User: The target is a flavin reductase family protein from a Deltaproteobacteria bacterium.

Target sequence: MWHYKDFIFGELPCIVTFVSVEVGGKQNIMTASGMFVSDAPPLIAISLSKESATHRLISKAKEFVVNIASTDQVGLAEKLGAIHGESVDKLKKFNILTEPASAIRSTRITNCFANLECKLIRSIKEGNYILYIGKVVAHKVRPKLKPLIWFENKYYRLGKKLA

Starting nanobody, numbered sequentially: QVQLQESGGGLVEAGGSLRLSCLGSGLTSSIILYGWFRQAPGKEREFVASIKSSDGSTNYADSVKGRFTISRDNAKNTVYLQMSSLKPEDTAVYYCAGKLPWAPDVWGQGTQVTVSS

This is the structural model for those sequences.
């Protein structure tokens, strides 16, 4: 429906994550994607708008959690995606339940497919975004849950296994 | 939350001009692409014009190129559609839309444009 030359990066297939961070009694969360960087050492990248409050907290905390969303969390992903940044207490507003992380101060979000606890290694400004590379220092996976996929402005579950 | 509200629709004679406005409110800084769409009676909604938030680049449907201009005033959180050389086939409800990274597109309620012959 939009013009075909209007390439919007969020229309490409990607995983859906919630990036969470806590520092100095303040916490925030936002919807983002994540990208594999390395498995030895285990590194993941996230890219956050310079407009977000979450990126400012990460710069201070030097840590964050990449919470890979499950298919049970479409409603949450939409709500967080529509509200950016600000000092609104999103966890209380949306009744987001958290649990302690095992290796860092920032908390993990419950009911996610996976939680990747990260120490910040590098931040890089590019365009209207800041790229954060984190070293995964601990993780949790919930095998009975399935990861949430974003594609063409819609949320999908994984289809049937092909191999 | 992001909201969009159109204004400026009305009745205009063929060959005339009209400017539509789209006022954004709420977290408008998260909109990465603004667009105008239109829907004539009995037809599907169609793309008219778009403008990117990042660099102001634009795209137009072939049917309106050279006649319509999309523009944005960042200070006023307003996107405009300047329509010129209007034709009866431009008669439609015009919708403003905004694309968000992780949420459904935001749509205004629409404003009626009627071009009389």
């Amino acid at each position: 429906m939009w013009h075909y030359k209007d390439f919007i990066f969020g229309e490409l297939p990607c995983i859906v994550t919630f990036v969470s961070v806590e520092v100095g009694g303040k916490q925030n969360i936002m919807t983002a994607s994540g990208m594999f960087v390395s498995d030895a050492p285990p590194l993941i990248a996230i890219s956050l708008s310079k407009e977000s409050a979450t990126h400012r907290l990460i710069s201070k905390a030097k840590e964050f959690v990449v919470n890979i969303a499950s298919t049970d969390q479409v409603g949450l992903a939409e709500k967080l995606g529509a509200i950016h940044g600000e000092s609104v207490d999103k966890l209380k507003k949306f009744n987001i339940l958290t649990e302690p992380a095992s290796a860092i101060r920032s908390t993990r979000i419950t009911n996610c497919f996976a939680n990747l606890e990260c120490k910040l290694i590098r931040s890089i400004k590019e365009g209207n975004y800041i790229l954060y590379i984190g070293k995964v220092v601990a993780h949790k996976v919930r095998p009975k849950l399935k990861p949430l996929i974003w594609f063409e402005n819609k949320y999908y579950r994984l289809g049937k296994k092909l191999a | 939350q992001v909201q969009l509200q159109e204004s400026g629709g009305g009745l205009v004679e063929a060959g005339g001009s009209l400017r539509l406005s789209c006022l954004g409110s709420g977290l408008t800084s998260s909109i990465i692409l603004y667009g105008w769409f239109r829907q004539a009676p009995g037809k599907e909604r169609e793309f008219v014009a778009s403008i990117k938030s990042s660099d102001g680049s634009t795209n137009y449907a072939d049917s309106v190129k050279g006649r319509f201009t999309i523009s944005r005033d960042n200070a006023k959180n307003t996107v405009y559609l300047q329509m010129s050389s209007l034709k009866p086939e431009d008669t439609a409800v015009y919708y403003c839309a905004g694309k968000l990274p992780w949420a459904p597109d935001v749509w205004g309620q629409g404003t009626q444009v009627t071009v009389s012959s």

Reply: All structures and binding effects here, however plausible, are computed rather than measured.

User: One design changes the binder's lysine 52 to arginine and serine 54 to arginine in CDR2, and proline 101 to glutamine and tryptophan 102 to phenylalanine in CDR3. Lys52 forms a salt bridge with target Asp6, Ser54 has no steady contact, Pro101 grazes Trp150, and Trp102 fills a pocket including Cys14, Thr31 and Trp150. Stronger binder or weaker?

Reply: Much weaker, by prediction. No reliable pose emerges, and the four changes cannot be judged separately. The starting nanobody remains the parent.

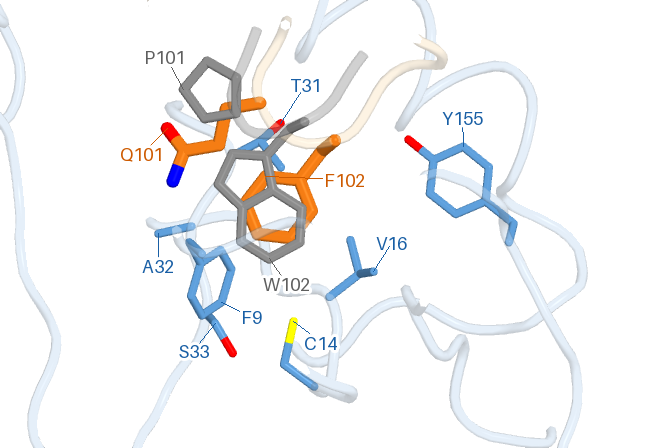
Tryptophan 102 to phenylalanine and proline 101 to glutamine near target Cys14, Thr31 and Tyr155, with old side chains gray, new ones orange and target residues blue. Here and below, any dashes link polar atoms that lie close in one sampled model; a bond that most other predictions lack is treated as absent in the text.

User: Pro104 in CDR3 only brushes target Glu78. Could proline 104 to histidine cost some grip?

Reply: No, the predicted grip stays about the same. Histidine also just brushes Glu78, apparently adding nothing, so the parent stays.

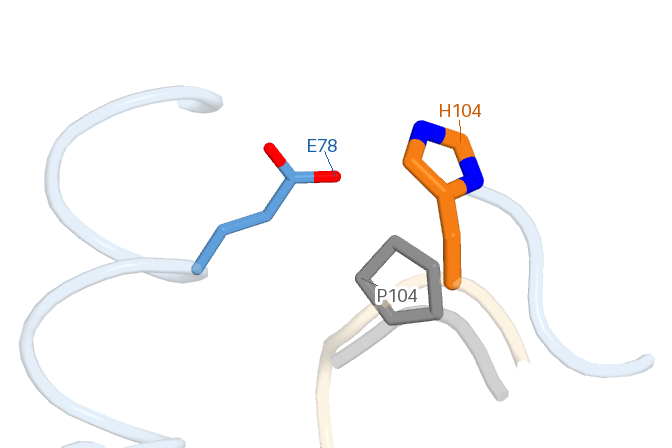
Proline 104 to histidine beside target Glu78.

User: Take leucine 27 to glycine, asparagine 59 to glutamine, proline 101 to methionine and tryptophan 102 to tyrosine. In CDR1, Leu27 rests on target Ile83 and His84; in CDR2, Asn59 touches His3 and hydrogen-bonds to Asp6. Pro101 and Trp102 sit as before. Is this likely stickier?

Reply: Yes, it is predicted to be stickier and becomes the parent. Tyr102 keeps most pocket contacts and the backbone hydrogen bond to target Tyr155. Met101 reaches Phe9 and Gly10, Gln59 adds Lys5 but loses its hydrogen bond, and Gly27 hardly touches. The binder's Val2 gains a backbone bond to target Ala82, while Ala103 and Pro104 meet Gly81 and Trp150. CDR3 may sit more snugly, though no single change can claim the gain.

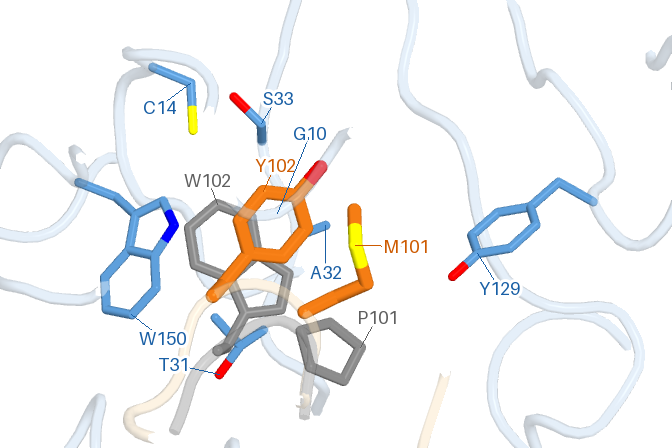
Tryptophan 102 to tyrosine and proline 101 to methionine near target Gly10, Cys14 and Trp150.

User: Now serine 30 to proline, serine 50 to alanine, tyrosine 102 to phenylalanine and aspartate 105 to leucine. Ser30 touches target His84, Ser50 hydrogen-bonds to Asp6, Tyr102 occupies the pocket, and Asp105 hydrogen-bonds to Trp2 and Asn153. Tighter or looser than the parent?

Reply: Far looser in the prediction, with no dependable pose. Every change removes a polar group, so lost hydrogen bonds are a plausible cause, but the blame cannot be divided.

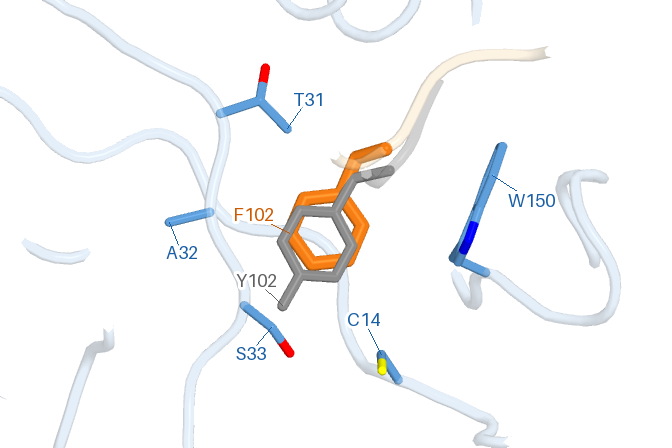
Tyrosine 102 to phenylalanine among target Cys14, Thr31, Ser33 and Trp150.

User: Gly35, at the end of CDR1, makes faint contact with target Trp2. Rate glycine 35 to aspartate.

Reply: Most likely very harmful, since the predicted complex has no settled pose. Aspartate probably pushes bulk and charge into the space that receives the tryptophan ring.

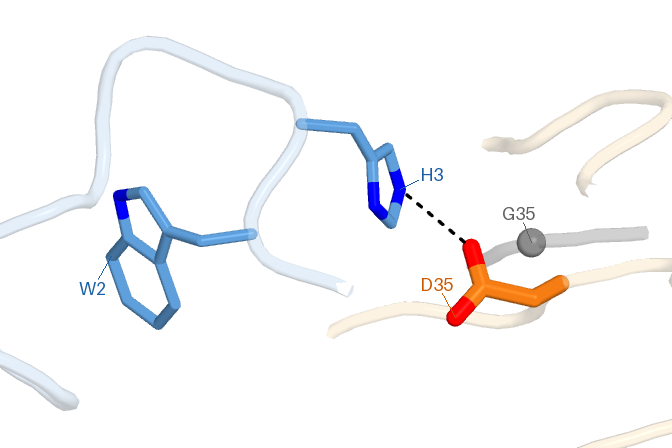
Glycine 35 to aspartate near target Trp2 and His3.

User: Ser30 in CDR1 lies against target His84. Does serine 30 to aspartate give a stronger binder or a weaker one?

Reply: A weaker one, as modelled. Asp30 keeps that contact and even adds a hydrogen bond to the His84 backbone. The contacts don't explain the decline; partly burying a charge may cost more than the bond returns.

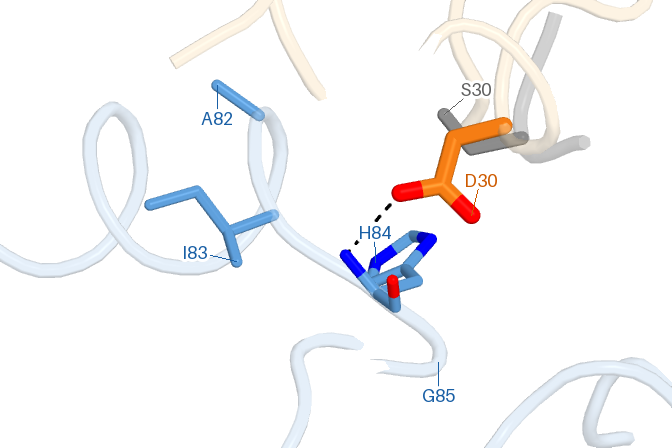
Serine 30 to aspartate beside target Ile83 and His84.

User: Ser50 in CDR2 touches target Trp2 and hydrogen-bonds to Asp6. Could serine 50 to asparagine loosen the grip?

Reply: Yes, the predicted grip loosens greatly. Asn50 bonds to the His3 backbone instead of Asp6. The binder's Phe47 loses Trp2, and Gln59 loses His3 and Lys5, suggesting that the larger side chain displaces the target's N-terminal segment.

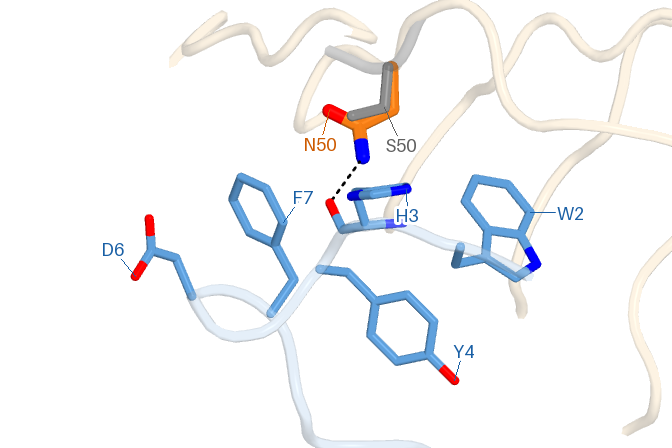
Serine 50 to asparagine near target Trp2, His3 and Asp6.

User: Lys99 in CDR3 lies against target Trp2 and Ile8 and forms a salt bridge with Glu11. Is lysine 99 to isoleucine likely stickier?

Reply: No, likely far less sticky, and no convincing pose is predicted. Lysine offers both a flexible hydrocarbon stem and a charged tip. Short, branched isoleucine lacks the charge and probably fits less well.

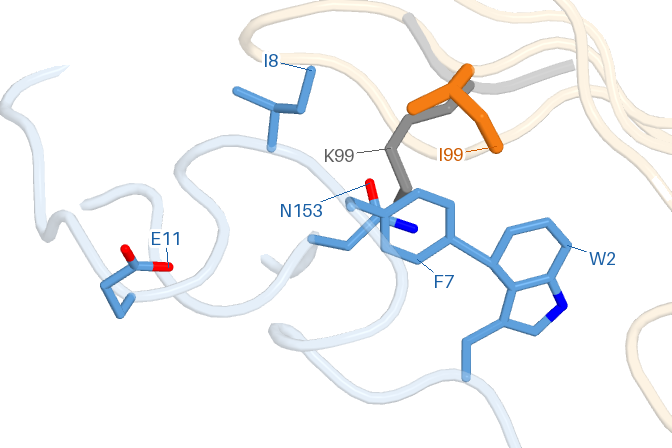
Lysine 99 to isoleucine near target Trp2, Ile8 and Glu11.

User: Ala103 in CDR3 sits against Gly81 in a target helix. Is alanine 103 to isoleucine tighter or looser?

Reply: Looser, by prediction. Ile103 additionally touches Glu78 and Ala82, but the binder's Val2 loses its bond to Ala82, and Gln59 leaves Asp6. The extra bulk may shift the whole binder.

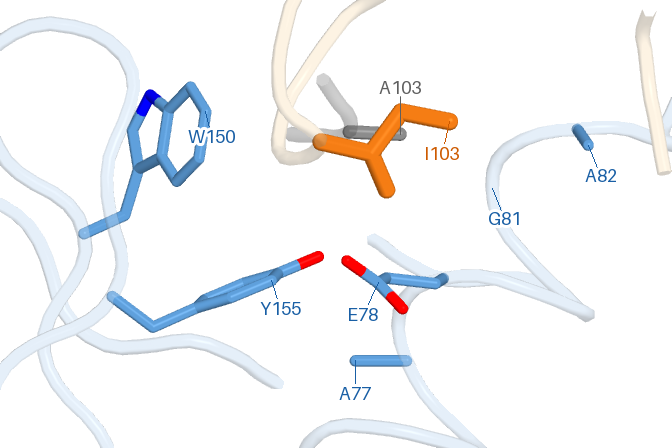
Alanine 103 to isoleucine beside target Glu78, Gly81 and Ala82.

User: In this parent, Pro104 rests on target Trp150 and Tyr155. Rate proline 104 to glycine.

Reply: Very harmful, most likely; the prediction finds no trustworthy pose. Glycine removes the packing surface and makes the loop more flexible. Histidine was tolerated in the earlier parent, so having a side chain may matter more than proline itself.

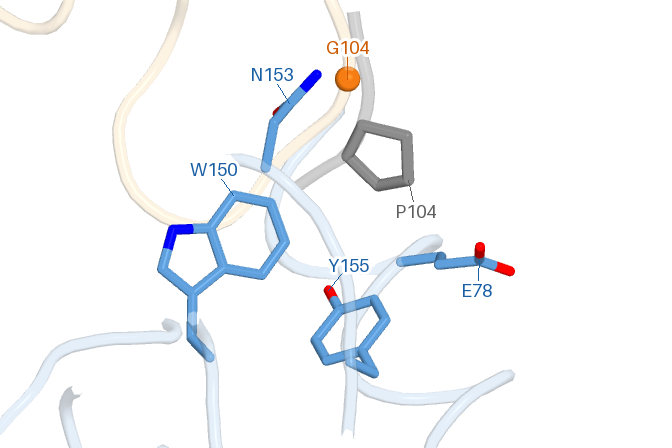
Proline 104 to glycine near target Trp150 and Tyr155.

User: Back at Ala103, against target Gly81, is alanine 103 to leucine stronger or weaker?

Reply: Much weaker, as computed. Leu103 touches Glu78 and Gly81, and the binder's Val2 again loses its bond. Both larger residues seem to crowd the helix, though the contacts don't show why leucine fares worse.

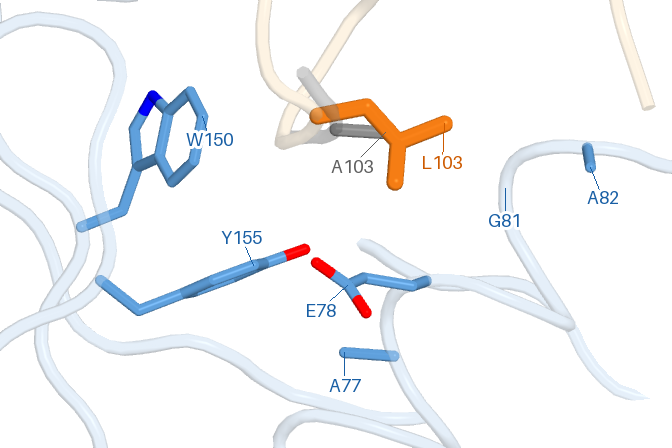
Alanine 103 to leucine beside target Glu78 and Gly81.

User: Tyr102 contacts target Cys14, Thr31, Ala32, Ser33 and Trp150. Could tyrosine 102 to tryptophan, restoring the original residue, cost grip?

Reply: Yes, the modelled grip loosens. Tryptophan trades Cys14 for Val16 and Gly81, while the binder's Pro104 leaves Trp150 and Tyr155 and Val2 loses its bond. The larger ring probably unsettles the loop. This comparison isolates a preference for tyrosine in this parent.

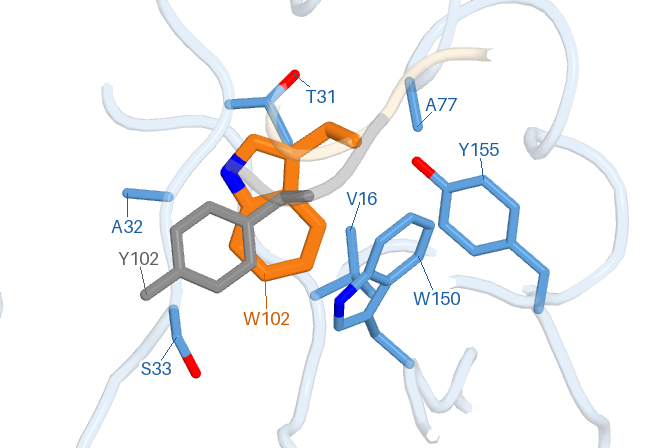
Tyrosine 102 to tryptophan among target Val16, Thr31 and Trp150.

User: Leu100 in CDR3 skims target Gly81 and Ala82. Is leucine 100 to phenylalanine likely stickier?

Reply: Yes, it is predicted to be stickier and becomes the parent. Phe100 settles on Ala82. The binder's Ser30 gains Ile83 and a hydrogen bond to the Ala82 backbone, and Met101 gains a backbone bond to Trp150. The flat ring may help seat both loops. Val2 loses its bond here too, so that bond appears dispensable.

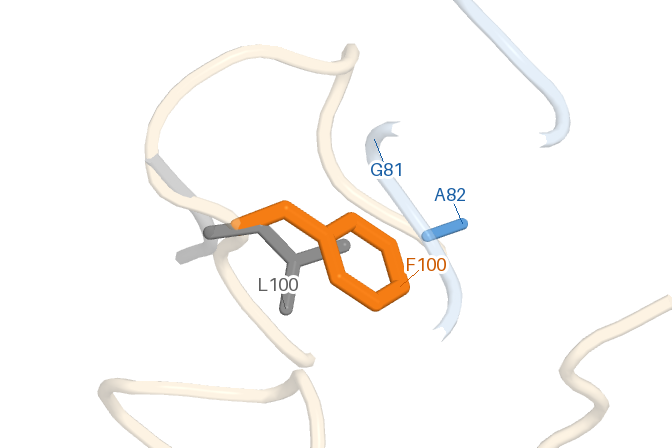
Leucine 100 to phenylalanine beside target Gly81 and Ala82.

User: Consider glycine 27 to glutamate, leucine 33 to isoleucine, glutamine 59 to arginine and aspartate 105 to proline. Gly27 grazes target Ala82, Leu33 touches Trp2 and Asp6, Gln59 touches His3, Lys5 and Asp6, and Asp105 bonds to Trp2 and Asn153. Tighter or looser?

Reply: Far looser, by prediction. Glu27 gains hydrogen bonds to Gly85 and Ser87, and Arg59 a salt bridge with Asp6. But Ile33 moves to Phe7, Pro105 loses the hydrogen bonds, and the binder's Phe47 and Ser50 release Trp2. Disturbing the Trp2 site probably outweighs the gains, whichever change is responsible.

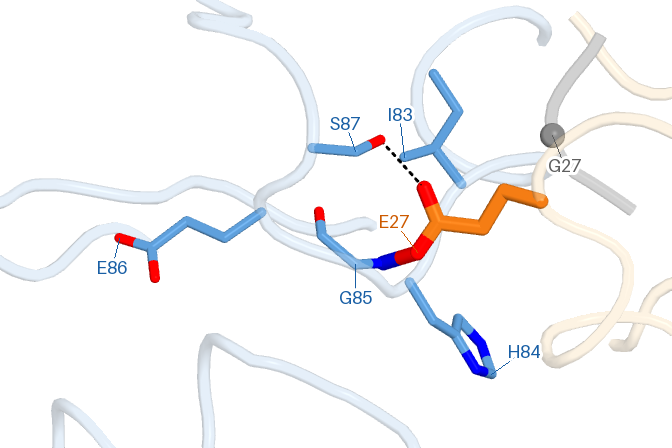
Glycine 27 to glutamate near target Ile83, Gly85 and Ser87.

User: Ser53 in CDR2 has no lasting target contact. Rate serine 53 to arginine.

Reply: Beneficial, most likely, by prediction, and this becomes the parent. Arg53 forms a salt bridge with target Glu51, while Gln59 gives up Lys5. The long, positive side chain seems to reach an unused acid without crowding the core.

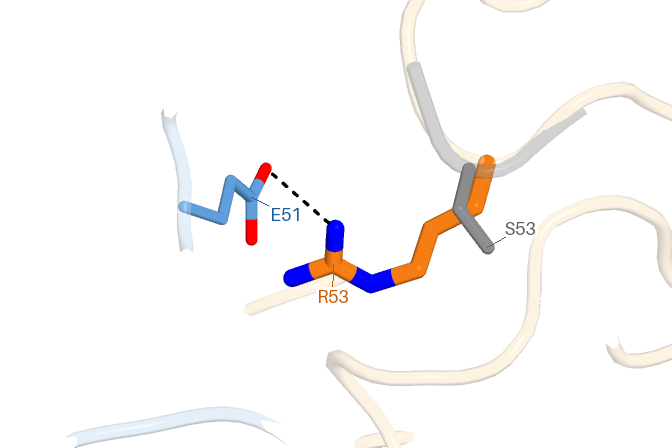
Serine 53 to arginine with target Glu51.

User: Ser30 now hydrogen-bonds to the target's Ala82 backbone and touches Ile83 and His84. Is serine 30 to phenylalanine stronger or weaker?

Reply: Weaker, as modelled. The ring lies on Glu51, Ser52 and His84, giving up the hydrogen bond and the Ala82 and Ile83 contacts. Together with the aspartate result, this suggests a preference for something small and uncharged.

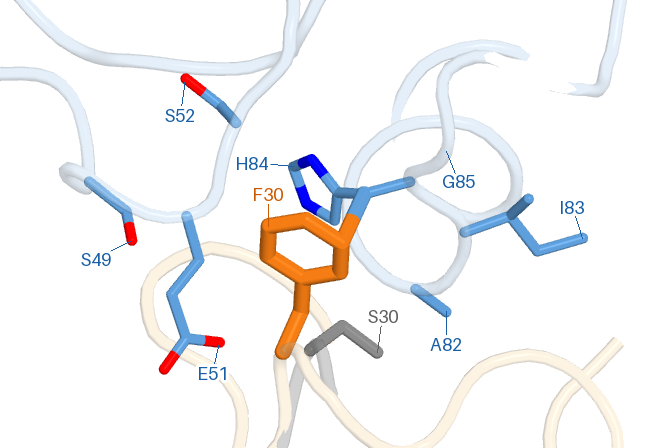
Serine 30 to phenylalanine near target Glu51, Ser52 and His84.

User: Ala97, at the base of CDR3, touches target Trp2. Could alanine 97 to glutamate cost grip?

Reply: Yes, the predicted grip loosens sharply. Glu97 hydrogen-bonds to Tyr4 instead, the binder's Leu33 loses Trp2 and Asp6, and Phe37 loses Met1. A bulky charge probably forces the target's N-terminus out of its hydrophobic seat.

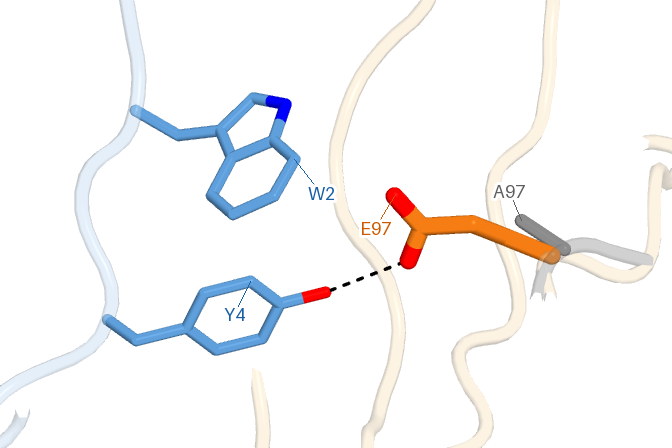
Alanine 97 to glutamate near target Trp2 and Tyr4.

User: Take serine 29 to asparagine, serine 30 to arginine, leucine 33 to isoleucine and glutamine 59 to phenylalanine. Ser29 grazes target Glu51 and His84, Ser30 bonds to Ala82, Leu33 touches Trp2 and Asp6, and Gln59 touches His3 and Asp6. Likely stickier?

Reply: No, it is predicted to be much less sticky. Asn29 stays marginal, and Arg30 replaces a hydrogen bond with glancing contacts. Ile33 and Phe59 both lose Asp6, and the binder's Lys99 loses Ile8. These losses may add up, but no single cause is isolated.

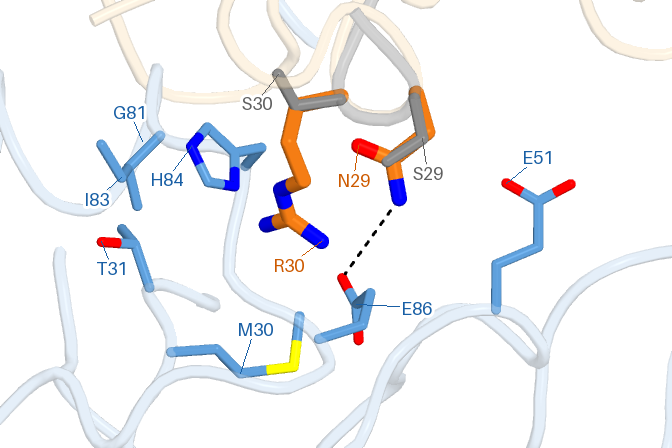
Serine 30 to arginine and serine 29 to asparagine near target Glu51, Gly81 and His84.

User: Which design is best overall?

Reply: The one carrying Gly27, Arg53, Gln59, Phe100, Met101 and Tyr102. It is predicted to bind far better than the starting nanobody, with a confidently modelled interface.

Its sequence: QVQLQESGGGLVEAGGSLRLSCLGSGGTSSIILYGWFRQAPGKEREFVASIKRSDGSTQYADSVKGRFTISRDNAKNTVYLQMSSLKPEDTAVYYCAGKFMYAPDVWGQGTQVTVSS

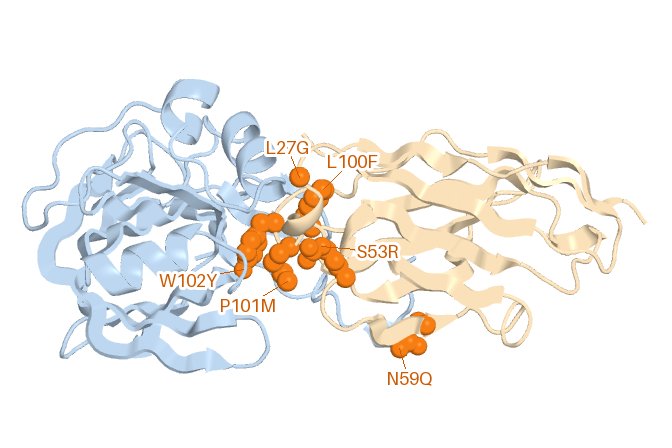
The final complex, with target pale blue, binder pale orange and side chains that differ from the start as orange spheres.

User: What does this target want from a binder?

Reply: The predictions favor a snug, mostly hydrophobic seat for target Trp2, lined by the binder's Leu33, Phe37, Phe47, Ala97 and Lys99. Small residues suit positions 35, 50 and 97, with Ser50 hydrogen-bonding to target Asp6 and Asp105 to Trp2.

In CDR3, they favor tyrosine at 102 in the pocket by target Cys14 and Trp150, phenylalanine at 100 on Ala82, little bulk at 103 against Gly81, and proline over glycine at 104. Around the edge, serine at 30 suits the target's Ala82 backbone, and arginine at 53 pairs with Glu51.

They disfavor acids at 35 and 97, isoleucine in place of Lys99, and larger side chains at 30, 50 and 103. A new contact tends to help only when the Trp2 seat and the CDR3 packing survive it.